How can a nanobody grip a surface where greasy side chains lie among charged ones? The target, an ABM domain-containing protein, poses this problem across a site built from helices, strands and loops: covering nonpolar groups is generally favorable, but taking water away from a charge is costly. All structures and binding outcomes here are computed predictions, and none is measured in an experiment.

Target sequence: MTELIVVVATLRPKQGSAEALSALVEQYVPVGQQDEGNLRYALHEAGEGILVMLEQWRDQQALEAHGANPAFTEFSTAAKDLLDGPLEVKVLRPRPLGDTAKGAL

Starting nanobody: QVQLVESGGGSVQAGGSLRLSCAASGKPIRSYIIGWFRQAPGKEREGVAALLALGHLPYYADSVKGRFTVSLDNAKNTVYLQMNSLKPEDTALYYCAATNIFKSFGPFSVDPDYWGQGTQVTVSA

Computed backbone of the complex, before any changes:
Amino acid sequence: MTELIVVVATLRPKQGSAEALSALVEQYVPVGQQDEGNLRYALHEAGEGILVMLEQWRDQQALEAHGANPAFTEFSTAAKDLLDGPLEVKVLRPRPLGDTAKGAL
Amino acid sequence: QVQLVESGGGSVQAGGSLRLSCAASGKPIRSYIIGWFRQAPGKEREGVAALLALGHLPYYADSVKGRFTVSLDNAKNTVYLQMNSLKPEDTALYYCAATNIFKSFGPFSVDPDYWGQGTQVTVSA
């Protein structure tokens, strides 16, 4: 039985790099959305130029393939010079509760 | 259960290189954050490098950034730590550790699920 995987990725820009980081991420988003097994890949803003990606993947194998995709590697390498610290990633197992429309991603 | 076996330790002179291996058995390494930790005599154990295997995302302590590289061989279920430009202060017992990917992810876990037995690295001046 396949279990959906949710990912929260936080990108914190170096001082002075917020616009460059945003531009890089915006260019990558459509590319990441084409990876096999991607179900959601949605960019969000948190103040001070911080960006948060909310992702949904069909299973762990799909997420693994995403991480191994050269397009992601090129993106993450280019982003490294613009980030204050590493790309922050939380991998989450959904716990659906209540109304399906409200309690599951 | 997961078993972790480190290898590749040894003695080198300052400026030299070593590659450590952390071979996992029991479960796929992609289900874990693999951390490399070290402990020198009389010091507290510290995180050195980590790899979120599922996303191929490496993390490094400031003291080793630019000198050490983590990598993954999924077919061998093994994580490597390439250590270049070694210094005497890198002398320590090096451990790999595995933390489930669904636990809280910080730079280095303080409570990994599994530990290896360690491999000694000695760097002489």

Numbering runs sequentially along each chain, without an antibody scheme. Replacements are always in the binder, and each variant is built on and compared with the best design so far.

What follows from F to L at position 105, where the CDR3 phenylalanine grazes target V89 and K90? The variant scores below the starting design. It has no reliable modelled pose, and such light contacts do not explain the loss.

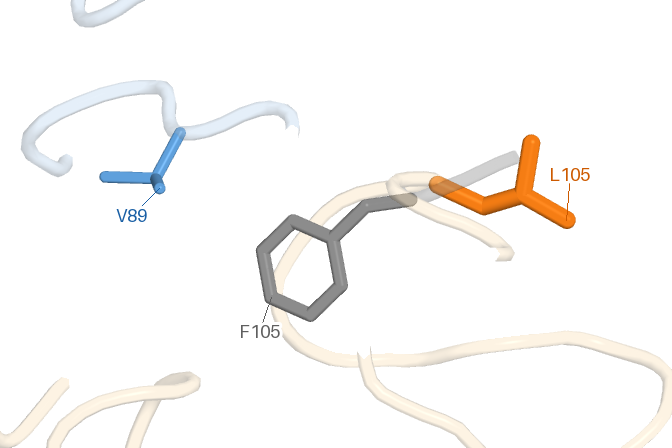
F to L at position 105 is shown with target V89, with the old side chain gray, the new one orange and the target blue. Throughout, dashed lines are the polar contacts of just the one model drawn; the text goes by what most predictions agree on, which may be fewer bonds.

What about R to P at position 30, G to A at 55, Y to F at 59 and I to F at 101? Binder Y59 rests on target P86 and hydrogen-bonds to the L87 backbone, while the others make only glancing contact. This combination underperforms in silico and cannot be placed with confidence. Losing the tyrosine hydroxyl may contribute, but that replacement is not isolated.

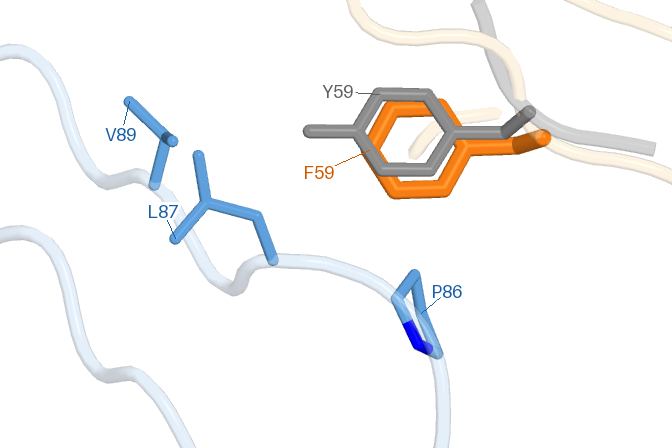
Y to F at position 59 appears with target P86, L87 and V89.

How does the binder fare with Y to I at position 59, I to E at 101, F to M at 102 and F to D at 105? Besides altering Y59 and two lightly engaged residues, this replaces a ring lying against target I5, V91, L92 and R93. The result is a poorer predicted binder. Its pose is uncertain, but trading aromatic surface for smaller or charged groups plausibly weakens packing.

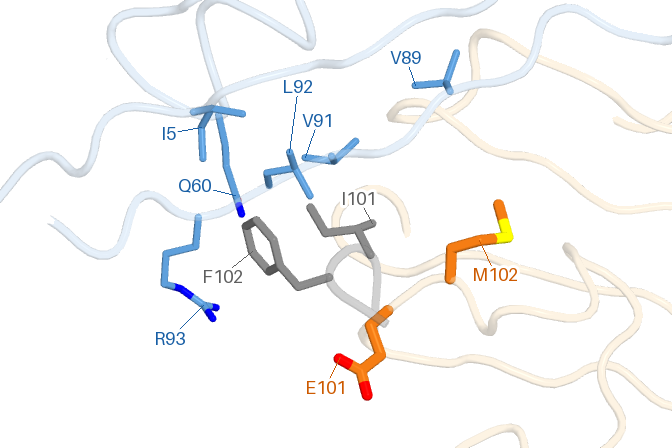
F to M at 102 and I to E at 101 are overlaid on the earlier pose near target I5, Q60, V91 and R93.

What does I to K at position 101 do alone, given that the isoleucine brushes target Q60 and V91? It is predicted to destabilize the complex. No dependable pose emerges; a charge may be unwelcome beside the target's nonpolar V91.

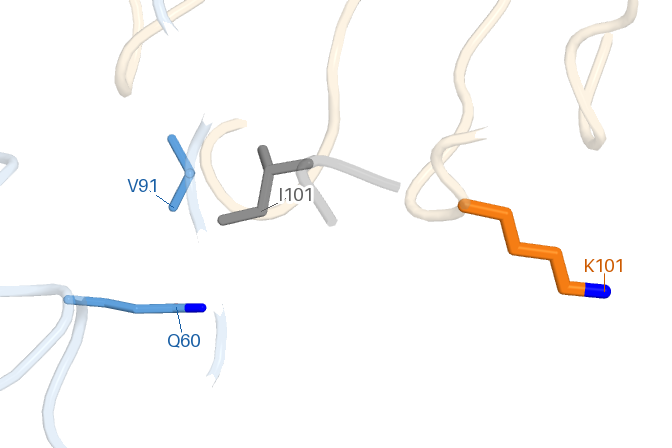
I to K at 101 is overlaid on the earlier pose beside target Q60 and V91.

What comes of G to R at position 55, Y to F at 59, I to L at 101 and S to N at 104? Binder G55 skims target G67 and F72, binder S104 skims target K90, and the other two sit as before. The variant scores below the start. With its placement unresolved, no single replacement can be blamed.

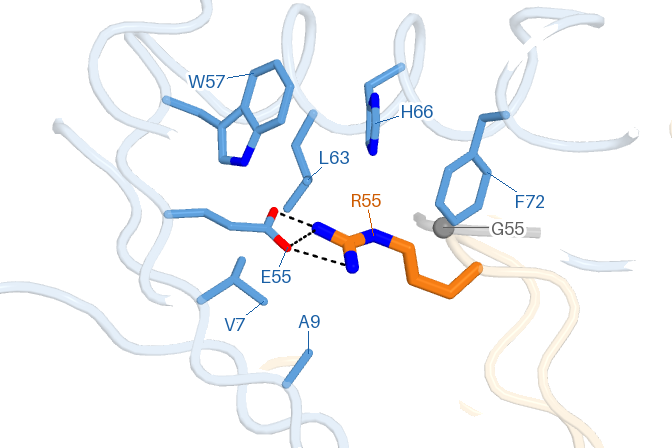
G to R at 55 is shown among target residues including E55, W57, L63 and F72.

And L to I at position 52, G to Y at 55, Y to A at 59 and I to V at 101? Of these, binder L52 and Y59 have the firm contacts, with target V89 and the P86–L87 loop respectively. The variant underperforms in silico. Its geometry is unclear, though alanine cannot supply the tyrosine's ring or hydroxyl.

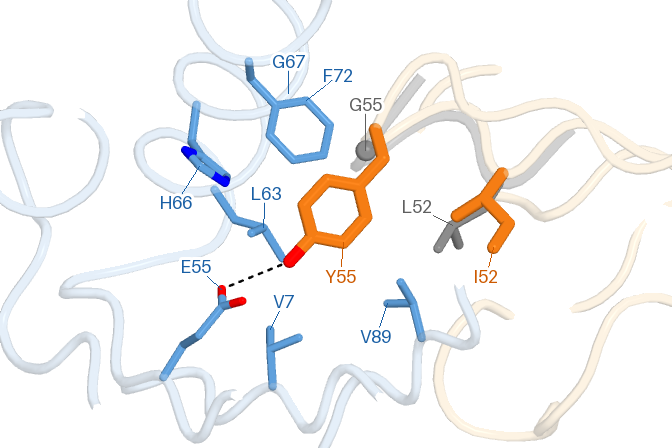
G to Y at 55 and L to I at 52 appear with target residues including L63, F72 and V89.

What is the effect of L to I at position 54, a CDR2 residue lying against target Q60, L63 and E64? The variant scores about level with the start and is not kept. Isoleucine meets the same helical residues, suggesting tolerance for a different branching. Binder S31 gains a hydrogen bond to target Q60, while framework N74 loses one to target E64.

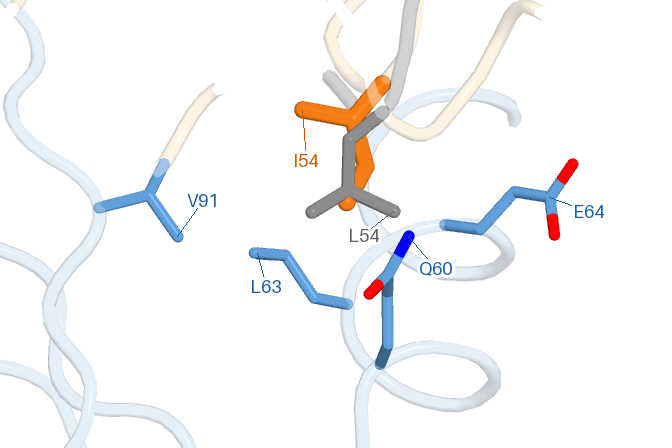
L to I at 54 is shown with target Q60, L63, E64 and V91.

How about H to R at position 56, L to T at 57, I to V at 101 and F to Q at 105? Binder H56 lies along target E64, G67 and A68, binder L57 covers target F72 and L87, and the CDR3 pair touch lightly. This is a poorer predicted binder, without a trustworthy pose. One possible cost is putting small, polar threonine against nonpolar partners.

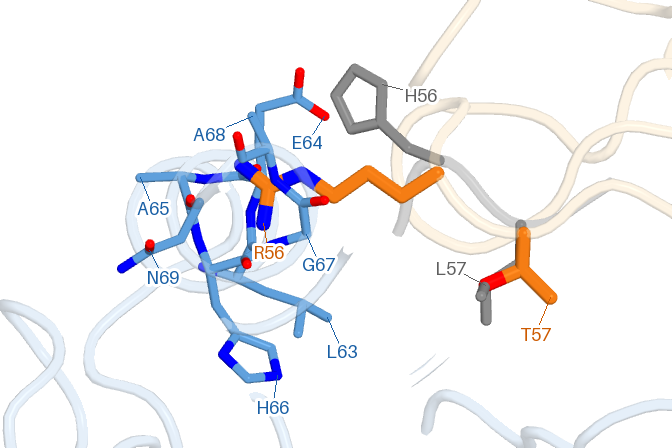
H to R at 56 and L to T at 57 are overlaid on the earlier pose along target L63 through N69.

What happens with R to L at position 30, L to V at 54, P to A at 58 and S to D at 104? Binder R30 grazes target E64, L54 sits on the helix, P58 has no lasting contact, and S104 brushes target K90. The variant outperforms the start in silico and becomes the best design so far. Binder L30 now presses on target E64, V54 keeps its helical partners, and the D104 backbone hydrogen-bonds to target K90. Binder L52 also reaches target V91, while N74 loses its hydrogen bond. A closer overall fit may explain the gain, which belongs to the replacements as a group.

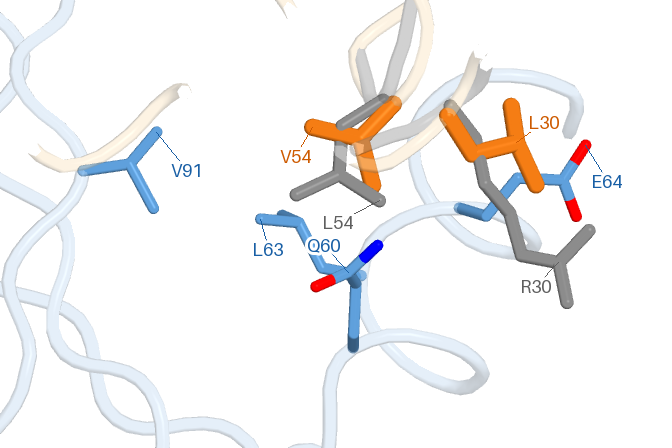
L to V at 54 and R to L at 30 appear with target Q60, L63, E64 and V91.

How does this design respond to S to Y at position 31, L to I at 57, I to P at 101 and F to L at 105? Here binder S31 hydrogen-bonds to target Q60, L57 covers target F72, L87 and V89, and I101 and F105 rest on target V91 and K90 respectively. The variant scores far below its parent and has no convincing pose. A lost hydrogen bond or a proline-constrained CDR3 could contribute.

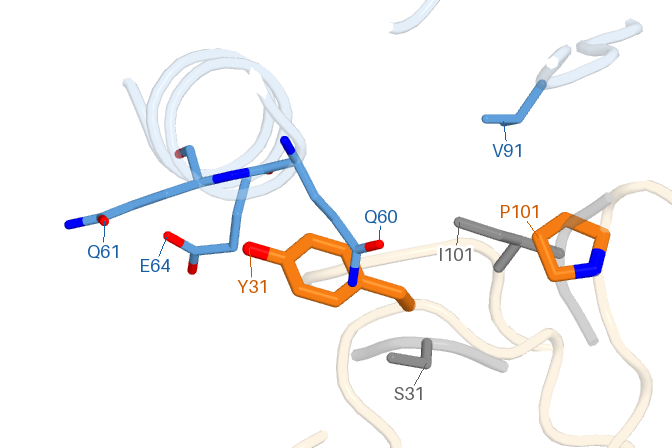
S to Y at 31 and I to P at 101 are overlaid on the earlier pose near target Q60, Q61, E64 and V91.

What of H to R at position 56 alone, where the histidine hydrogen-bonds to target E64 and lies against G67 and A68? It is predicted to destabilize the complex greatly. The new contacts are uncertain, but in this setting arginine may be unable to reproduce the histidine's hydrogen bond and fit.

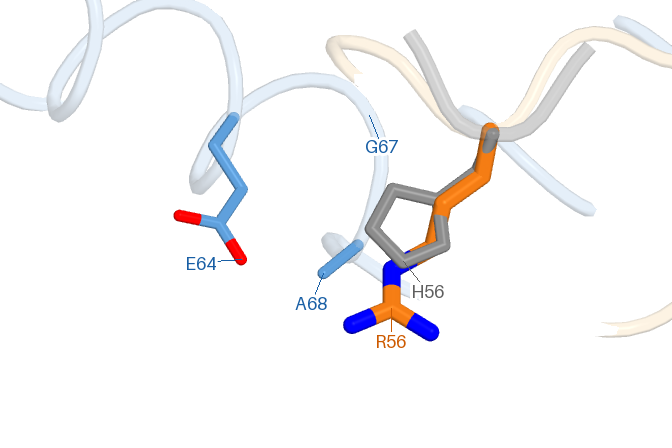
H to R at 56 is shown with target E64, G67 and A68.

What results from Y to S at position 59, F to M at 102, F to Q at 105 and G to Y at 106? The three original rings cover the target's P86 loop and strands, while binder G106 has no stable partner. The variant is a far poorer predicted binder. It cannot be positioned reliably, and lost aromatic packing is a plausible cause.

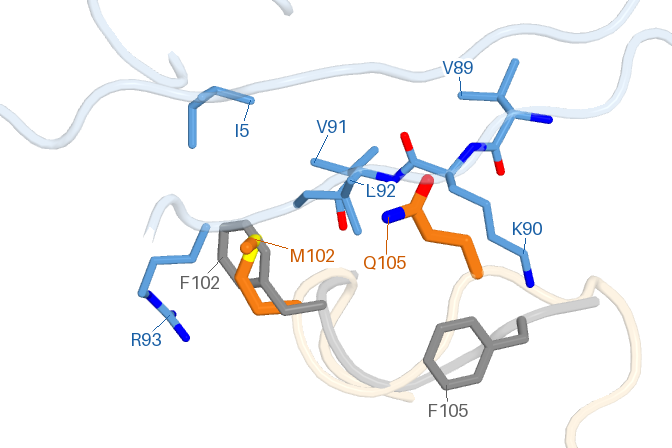
F to M at 102 and F to Q at 105 are overlaid on the earlier pose near target I5 and V89 through R93.

How does I to K at position 101 fare now that the isoleucine sits firmly on target V91? It underperforms by a wide margin in silico, with no settled pose. Lysine would have to shed water to occupy this nonpolar contact, which may explain both of its losses.

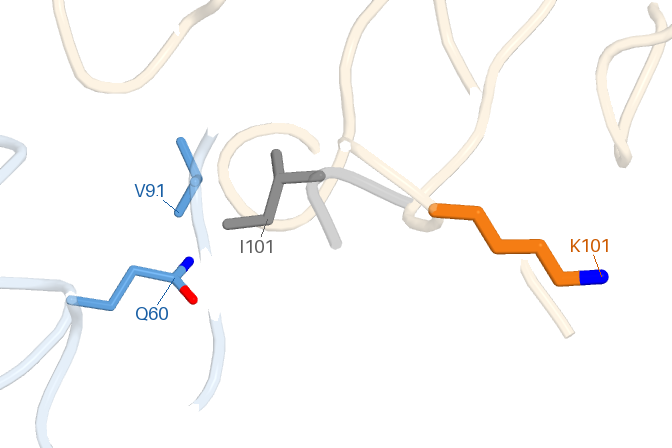
I to K at 101 is laid onto the earlier pose with target Q60 and V91.

What does G to L at position 55 bring, where the glycine only skims target G67 and F72? The variant scores far above the best design so far and takes its place. Binder L55 nestles against target L63 and F72, probably filling a nonpolar space that glycine leaves empty. This apparently outweighs binder L52 losing target V91, and binder H56 losing both target A68 and its hydrogen bond to E64. Alanine, arginine and tyrosine may fit less well here, but each came with other replacements.

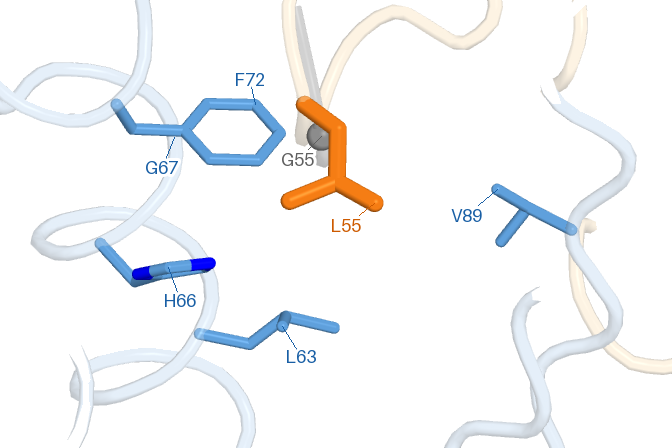
G to L at 55 appears with target L63, H66, G67, F72 and V89.

What about D to P at position 104, where the aspartate now just brushes target K90? Predicted binding is about unchanged, and aspartate stays. Proline makes no persistent contact, suggesting that this position contributes little here.

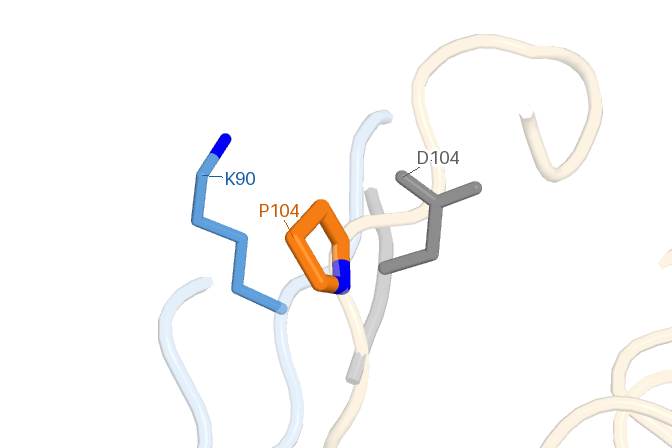
D to P at 104 is shown with target K90.

What follows from S to D at position 31, L to P at 52, L to W at 55 and F to Y at 102? On the target, the old residues respectively engage Q60, V89, the L63–F72 pair and the patch around I5 and V91. The variant scores far below the best design so far. Its pose is doubtful; tryptophan may be too bulky, or proline may distort CDR2.

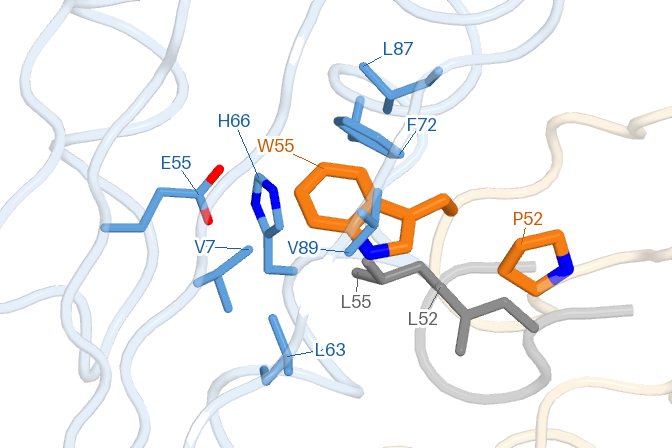
L to W at 55 and L to P at 52 appear with target residues including L63, F72 and V89.

What does H to R at position 56 do in the current design, where the histidine grazes target G67? It outperforms its parent in silico and is kept. Binder R56 lies against target A68. With L55 next door, the histidine has already lost its hydrogen bond, so the once costly replacement probably sacrifices little and adds a contact.

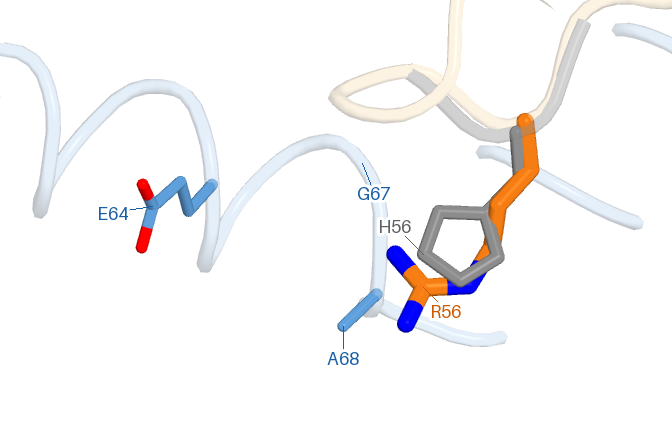
H to R at 56 appears beside target E64, G67 and A68.

This is the best design overall, a far better predicted binder than the start, with a confidently modelled interface. It carries L30, V54, L55, R56, A58 and D104.

Final sequence: QVQLVESGGGSVQAGGSLRLSCAASGKPILSYIIGWFRQAPGKEREGVAALLAVLRLAYYADSVKGRFTVSLDNAKNTVYLQMNSLKPEDTALYYCAATNIFKDFGPFSVDPDYWGQGTQVTVSA

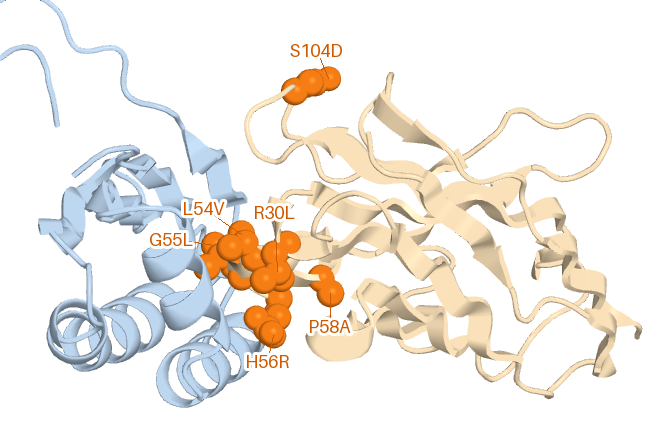
The whole final complex has the target in pale blue and the binder in pale orange, with side chains that differ from the start as orange spheres.

For this target, the predictions favor a CDR2 of medium-sized nonpolar side chains: L52 on target V89, V54 on target L63 and E64, L57 on target F72, L87 and V89, and especially L55 on target L63 and F72. Around these, they favor keeping binder Y59 at the target's P86–L87 loop, and nonpolar I101 and aromatic F102 around target V91. In CDR1, L30 covers target E64 and small, polar S31 hydrogen-bonds to target Q60. Arginine at binder position 56 is favored only in the design with L55. The predictions disfavor lysine at 101 and leucine at 105 and, less certainly because the replacements came in groups, losing Y59 or F102 or placing proline at 52 or 101.